Side-chain swaps in a minibinder against an HTH arsR-type domain-containing protein

The target is an HTH arsR-type domain-containing protein.

Target sequence: MSTARSTARDFRKRQQNWTLRGVGEIVRIGTPEQFEAPAHPLRQRLLFVLGREPATTSGLAVALMAAKESIGHHLKVLRAAGLVRVVETGQVRGGTEQHYQRTFRRTAFAAPEAEHTSAMFGAVAEEVVQDPTAMVTLRHLRLTPDAAGELGQALRALIADAAGAGGAGGDESVHGVLVTVYRQS

Starting binder: SREERDLKFLRAVKNFFKTLKKVAEWTRELDPSEDMEELLELLTEVIRIVDRMIDDLRRGERPNYRKKIPKLDDAWDFYIDVMDRAYDRLRR

Here is the predicted structure of the unmutated complex.
């Protein structure tokens, strides 16, 4: 019997009782570089310690019994991947030594293609909300996989025809057209 | 190519979970527990899932990311909880 599904659900419920101060968001991990950053034993230990409270490089070096230079290097790797950040507030105590904090409570793994698609949807959404005349519609259809593929092909053809008909003269402006056919989970 | 990008991605995911498993194995030697054994079994299964996705790509098939990603998320969540408890015990 697999206990993973039941235990994982229990974890998600219990995680509501454990939060990082100043952090409450899901960090999306979808690139090889983002997976490579935490794929090191010392960096895993750093993430666990920083998940409990912010700490300085010196404090982490003591806590993990590692050279301060090594801790600094690993923190740089984690920061570049968005997994830790520097805390800057009136609560900074060391003056010149900065505190690091883990940026996430939970990660969401993205498929390789999803990262690019998500960024495109986000950019489009920001433009759409600024245009009160934008046409926005969502329909849920019951389709076979073949019928969904045919619909996608037809939509591609329609957009291609519209792009080829451009330059009809007069009062043209740039329009964004976003169409997606997807299987709802 | 898309296949090359997907392979690079899945290999990084595999190495990530192998690292989690290695850390858990080392931690088990210092702080054995029933939930640690459950975690190690889950991580082993997740690595097999990633290997199957790599095999699918090599056969020219697209992995079912939608079905598989939640299992990877669940494994990571479980790892955090188990390792956090073990770390608390070992720090003392």
């Amino acid at each position: 019997m697999s206990t993973a599904r039941s235990t994982a659900r229990d974890f998600r419920k219990r995680q509501q009782n454990w939060t990082l101060r100043g952090v409450g968001e899901i960090v999306r991990i979808g690139t090889p570089e983002q997976f490579e950053a935490p794929a090191h034993p010392l960096r895993q230990r750093l993430l666990f310690v920083l998940g409990r409270e912010p700490a300085t490089t010196s404090g982490l070096a003591v806590a993990l019994m590692a050279a301060k230079e090594s801790i600094g290097h690993h923190l740089k790797v984690l920061r570049a991947a968005g997994l830790v950040r520097v805390v800057e507030t009136g609560q900074v105590r060391g003056g010149t030594e900065q505190h690091y904090q883990r940026t996430f409570r939970r990660t969401a793994f993205a498929a390789p293609e999803a990262e690019h698609t998500s960024a495109m949807f986000g950019a489009v959404a920001e433009e759409v909300v600024q245009d009160p005349t934008a046409m926005v519609t969502l329909r849920h259809l019951r389709l076979t996989p073949d019928a969904a593929g045919e619909l996608g092909q037809a939509l591609r053809a329609l957009i291609a025809d519209a792009a080829g008909a451009g330059g009809a003269g007069g009062d043209e402006s740039v329009h964004g057209v976003l169409v997606t056919v997807y299987r709802q989970s | 190519s898309r296949e090359e990008r997907d392979l690079k991605f899945l290999r990084a995911v595999k190495n990530f979970f192998k690292t989690l498993k290695k850390v858990a194995e080392w931690t088990r030697e210092l702080d054995p527990s029933e939930d640690m054994e459950e975690l190690l079994e889950l991580l082993t299964e997740v690595i097999r899932i990633v290997d199957r996705m790599i095999d699918d790509l090599r056969r020219g098939e697209r992995p079912n990311y939608r079905k598989k990603i939640p299992k990877l998320d669940d494994a990571w969540d479980f790892y955090i909880d188990v390792m956090d408890r073990a770390y608390d015990r070992l720090r003392r």

All structures and binding effects described here are computed predictions, and none has been measured.

The first design makes the swap L72Y in the binder's third helix, and its predicted effect on binding is negative. Leu72 rests against the target's Phe109, whereas the tyrosine version cannot be placed on the target with confidence. A larger, more polar ring may fit poorly there, though there are no reliable new contacts to confirm it. The starting binder remains the incumbent, meaning the best design so far.

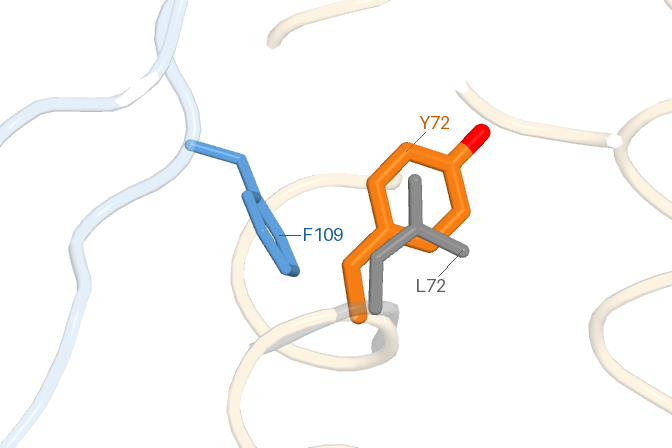
L72Y laid onto the earlier pose beside target Phe109, with the old side chain gray, the new one orange and the target blue. These views use one predicted model apiece and draw its polar contacts as dashes; the description keeps to bonds found in a majority of the models.

Next is I80T, also in the third helix, and the modelled outcome for engagement of the target is essentially no change. Ile80 only grazes the target's Phe48 and Arg105, and threonine still brushes Phe48. The binder's Trp76 loses contact with target Phe104. So light a contact at position 80 probably leaves little to lose, and the incumbent stays.

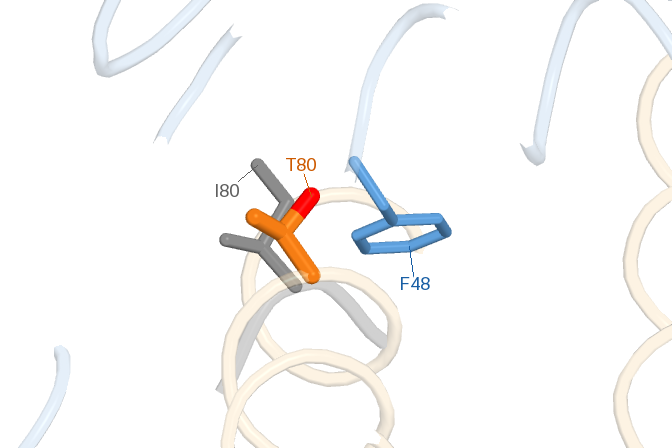
I80T beside target Phe48, with the old binder laid onto the new pose.

Set against the incumbent, N15G with R91L is a predicted tie. Asn15, in the first helix, only skims the target's Ala39, and glycine makes no lasting contact. At the end of the third helix, Leu91 removes a positive charge from beside target Arg52 but hardly reaches that residue or Val49. Elsewhere, binder Asp84 gains a salt bridge to target Arg102 while binder Lys8 loses its bridge to target Glu33. Gains and losses may cancel, and neither swap is kept from this design.

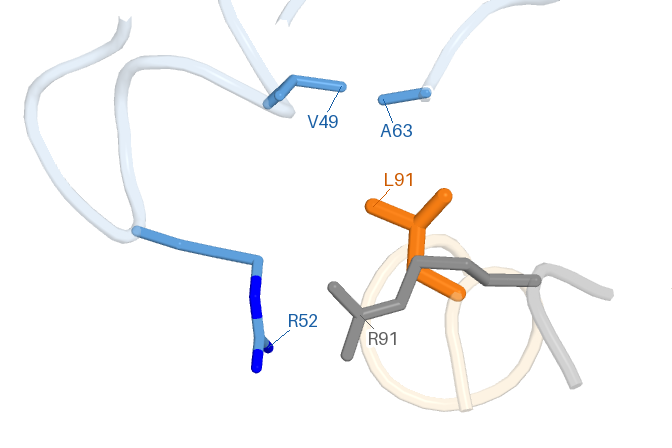
R91L with target Val49, Arg52 and Ala63.

In terms of predicted binding, D77N is a large improvement over the incumbent. Asp77, in the third helix, forms a salt bridge with Arg106 on a target strand. Asparagine still lies against Arg106 but trades the bridge for hydrogen bonds to target Thr107, including its backbone. An amide can donate as well as accept hydrogen bonds, which plausibly suits a strand better than a carboxylate does.

The pose also shifts. Binder Phe16, Tyr79 and Arg91 settle against target Ala39, Gln44 and Arg52, respectively, while binder Asp84 loses its salt bridge to Arg52, so the benefit may extend beyond the local change. This design becomes the incumbent.

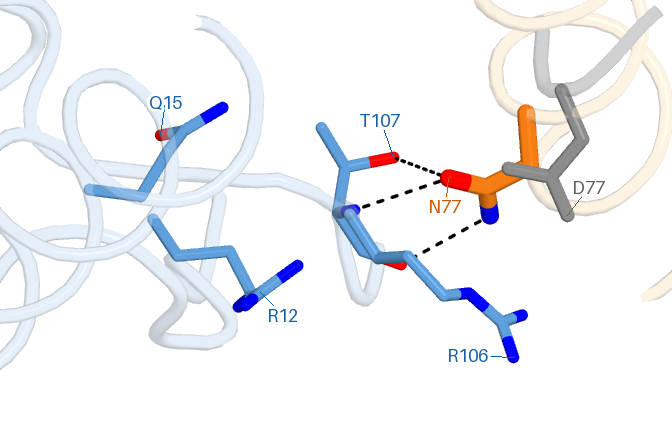
D77N with target Arg12, Gln15, Arg106 and Thr107.

Now R91L is tried alone on the Asn77 background, and its computed consequence for complex formation is a gain. Arg91 presses against the target's Arg52, putting like charges together. Leucine keeps the contact without the charge, and binder Tyr87 gains contact with target Val49. Relief of repulsion is the likely reason. The earlier tie could reflect either the different pose or the accompanying N15G. Leu91 is carried forward.

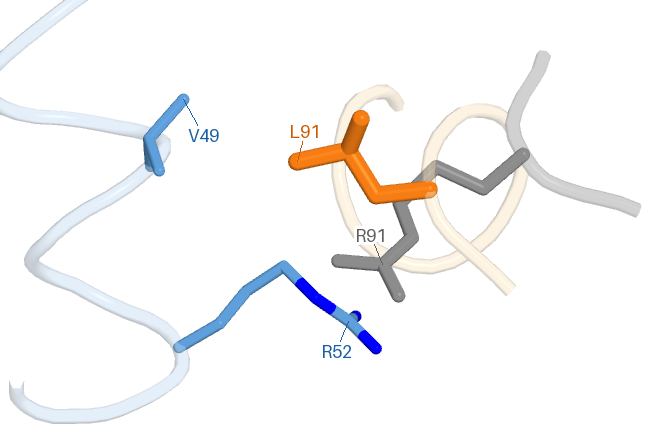
R91L with target Val49 and Arg52.

With A12Q, in the first helix, the binder's predicted hold on the target regresses from the incumbent's. Ala12 sits against target Pro32, while glutamine lies on Phe35 instead. Binder Phe16 picks up target Phe109, but binder Lys8, Phe9 and Trp76 lose target Pro32, Gly30 and Phe35, respectively. The longer side chain seems to disturb a close fit, and alanine stays.

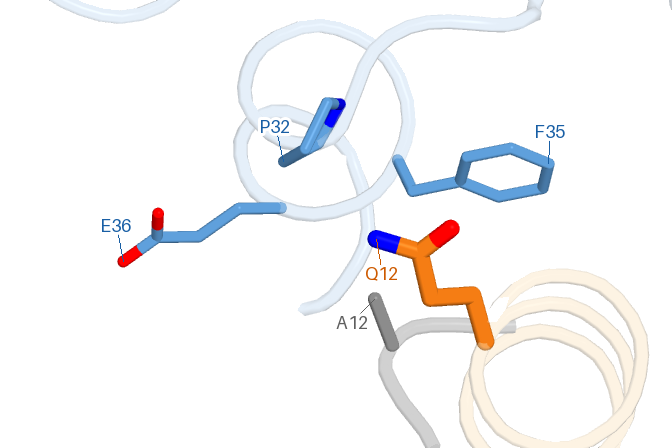
A12Q with target Pro32, Phe35 and Glu36.

At the same position, the modelled effect of A12W on binding is negative. Tryptophan keeps alanine's contact with target Pro32 and adds Phe35, yet binder Lys8 and Phe9 again lose Pro32 and Gly30, and binder Phe16 moves from target Phe35 to Phe109. Since a polar and an aromatic replacement cost some of the same neighboring contacts, size is the likely problem. The swap is dropped.

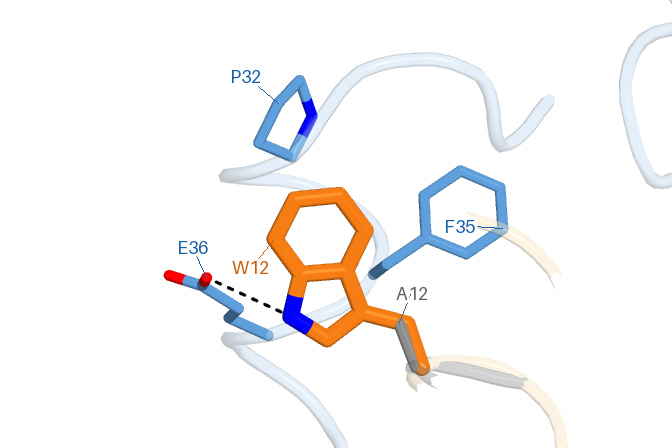
A12W with target Pro32, Phe35 and Glu36, the old binder laid onto the new pose.

For L72W together with L91W, the expected outcome for engagement of the target is a large loss. Each tryptophan keeps its leucine's target partner, Phe109 for position 72 and Arg52 for position 91. Binder Phe16 and Ile69 gain contacts, but binder Lys8 and Ala12 come off target Pro32, and Phe9 comes off target Gly30. The added bulk may unseat the first helix. Neither swap can be blamed alone, and both leucines stay.

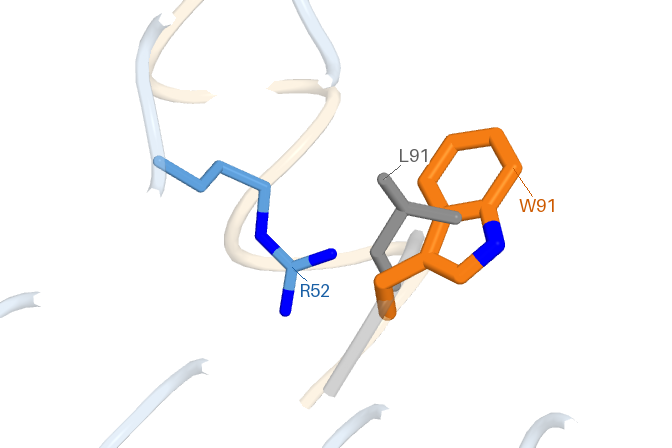
L91W beside target Arg52, with the old binder laid onto the new pose.

F16H versus the incumbent comes out as a tie in predicted binding. Phe16, midway along the first helix, touches the target's Phe35, Pro38 and Ala39. Histidine keeps Phe35 and Pro38 and gives up Ala39, while binder Trp76 gains contact with Pro38. A smaller, more polar ring apparently does much the same job. The incumbent keeps phenylalanine.

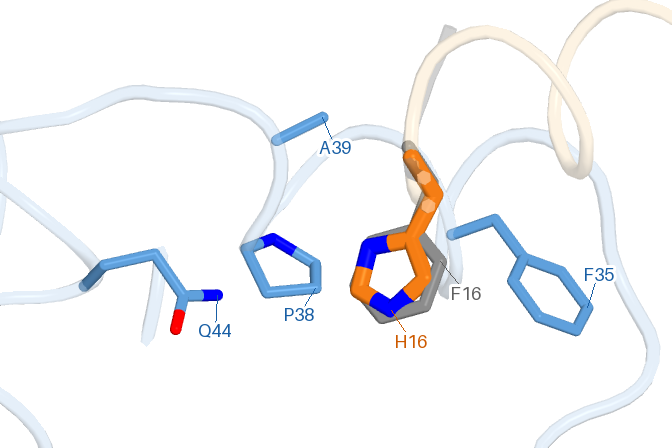
F16H with target Phe35, Pro38, Ala39 and Gln44.

In terms of modelled binding, T19A is a long step backward from the incumbent. Thr19, a turn further along the first helix, lies against Ala39 and His40 in a target loop, and alanine reaches only Ala39. Across the interface, binder Trp76 loses target Phe35 and binder Tyr87 loses target Val49. Threonine's branched shape probably helps seat the binder on this loop, so Thr19 stays.

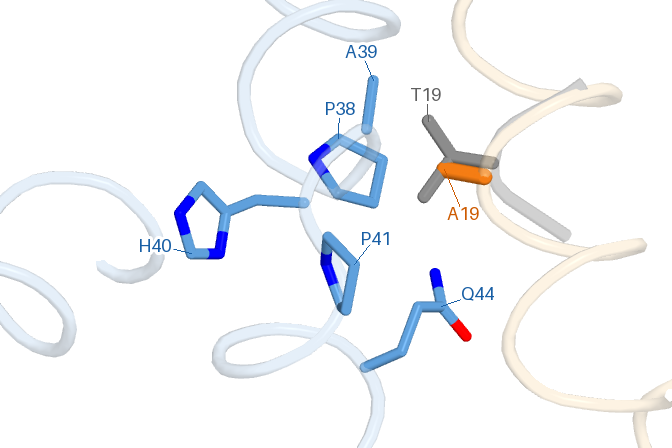
T19A with target Pro38, Ala39, His40, Pro41 and Gln44.

The next design pairs D73E with W76Y in the third helix, and the predicted consequence for complex formation is a gain. Glu73 does what aspartate does, lying against target Ala108 and Phe109 and hydrogen bonding to the Phe109 backbone. Tyr76 keeps tryptophan's contacts with target Thr107 and Phe109 but gives up Ile29 and Phe35. Meanwhile binder Tyr65 and Ile69 both gain target Ala111. The smaller ring may let the helix settle better along the strand, though this design alone cannot separate the swaps. Both are carried forward.

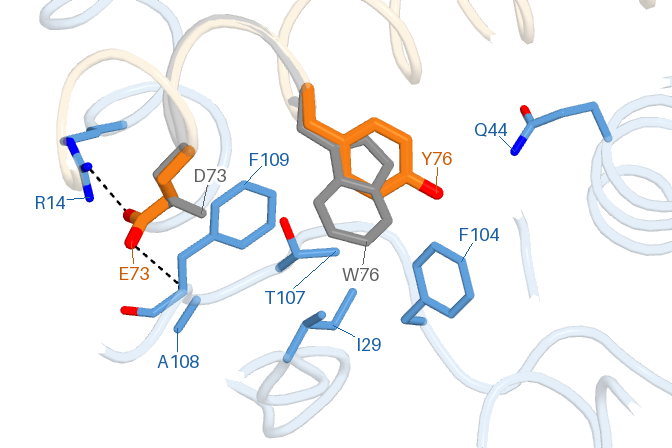
W76Y and D73E with target residues including Ile29, Thr107, Ala108 and Phe109, the old binder laid onto the new pose.

With the reversal E73D, the binder shows no real change from the incumbent in computed binding. Aspartate keeps the contacts with target Ala108 and Phe109, including the backbone hydrogen bond, and adds a hydrogen bond to target Thr107. Either acid serves alongside Tyr76, which points to W76Y as the source of the preceding gain. The incumbent retains Glu73.

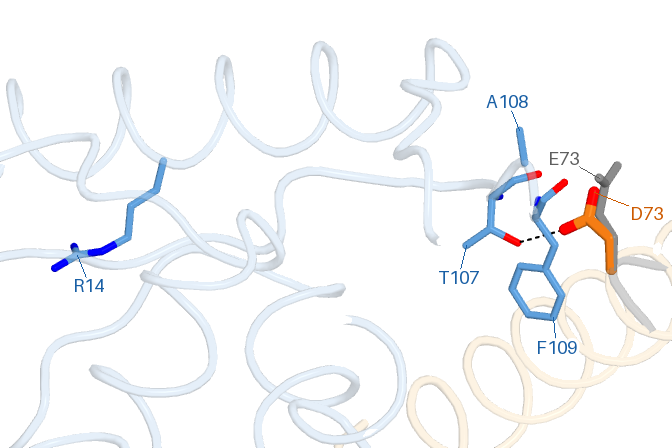
E73D with target Arg14, Thr107, Ala108 and Phe109.

The predicted effect of I80V with D81P on binding is neutral. In the incumbent, Ile80 rests on target Phe104, while the shorter valine only brushes that residue, Arg102 and Arg105. Position 81 has no steady target contact as aspartate or proline. Binder Tyr76 takes up Phe104, and binder Val23 gains target Phe48 as binder Asp84 loses it, so neighbors may compensate. Proline usually strains a helix, and the contacts do not explain why it is tolerated here. Neither swap is kept.

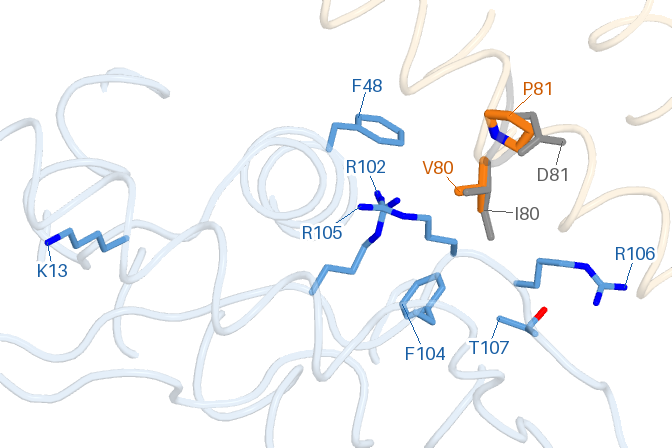
I80V and D81P with target residues including Phe48, Arg102, Phe104 and Arg105.

For Y65I, near the start of the third helix, the modelled outcome for target engagement is about unchanged. Tyr65 covers the target's Ala111 and Pro112, while isoleucine reaches only Pro112. Binder Arg5 also replaces binder Asp6 against that proline. A nonpolar contact with Pro112 may be enough at this position, and the incumbent keeps tyrosine.

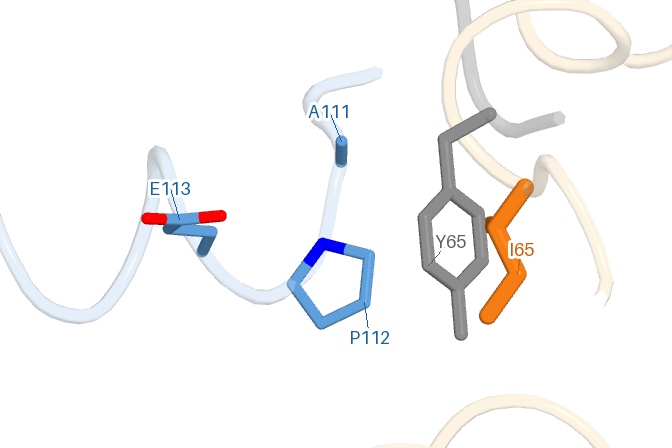
Y65I with target Ala111, Pro112 and Glu113.

R2G with D74E, matched against the incumbent, is a tie in predicted binding. Binder position 2, in the first helix, and position 74, in the third, make no persistent contact with the target before or after the swaps. That presumably explains the indifference, and neither is adopted.

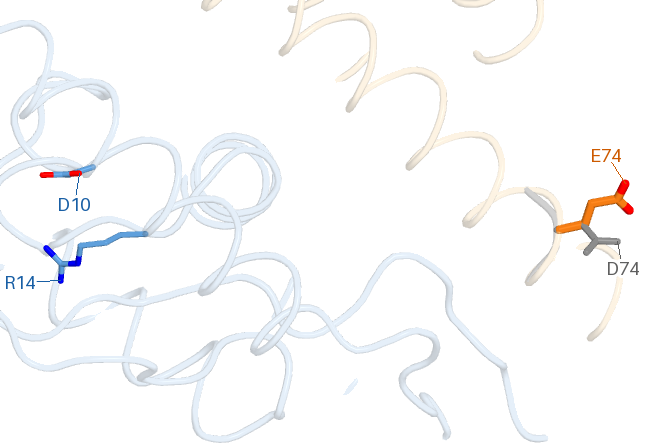
D74E with target Asp10 and Arg14.

The best design overall carries D73E, W76Y, D77N and R91L. It is predicted to bind far better than the starting binder, and its interface is modelled with confidence.

Final binder: SREERDLKFLRAVKNFFKTLKKVAEWTRELDPSEDMEELLELLTEVIRIVDRMIDDLRRGERPNYRKKIPKLEDAYNFYIDVMDRAYDRLLR

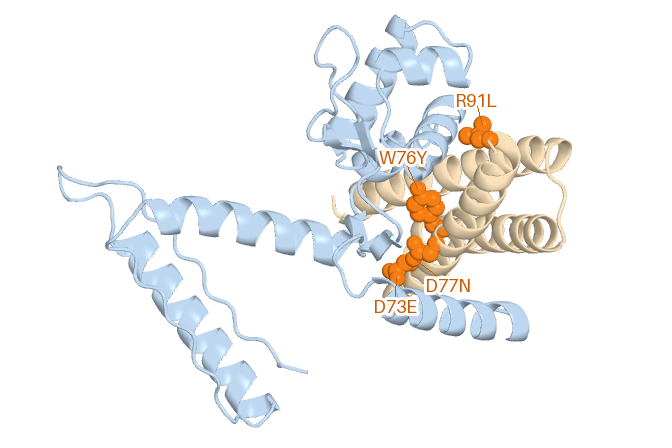
The whole final complex, with the target pale blue, the binder pale orange and the side chains that differ from the start as orange spheres.

The predictions favor a binder that meets this target mainly through its first and third helices. On the first, Phe9, Val13, Phe16 and Phe17 cover a nonpolar surface around target Phe35 and Phe109, while Thr19, Leu20, Val23 and Trp26 meet the target from Ala39 to Gln44. Binder position 12 does best small, as alanine against target Pro32. Position 19 favors threonine over alanine, and position 16 accepts either phenylalanine or histidine.

On the third helix, the predictions favor hydrogen bonding to the target's strand: asparagine at 77 for Thr107, even at the cost of a salt bridge, and either acid at 73 for the Phe109 backbone. Leucine at 72 and tyrosine at 76 suit that same target phenylalanine. Further along, binder Tyr79, Met83 and Tyr87 cover target Phe48, and binder Asp84 and Asp88 pair with target arginines. Position 91 favors an uncharged leucine beside target Arg52, while binder positions 2, 65, 74, 80 and 81 tolerate the swaps tried.

On these predictions, the things to avoid are bulk at binder position 12, large aromatics at 72 (tryptophan being tested only together with Trp91), trimming Thr19 to alanine, and a positive charge pressed against the target's Arg52.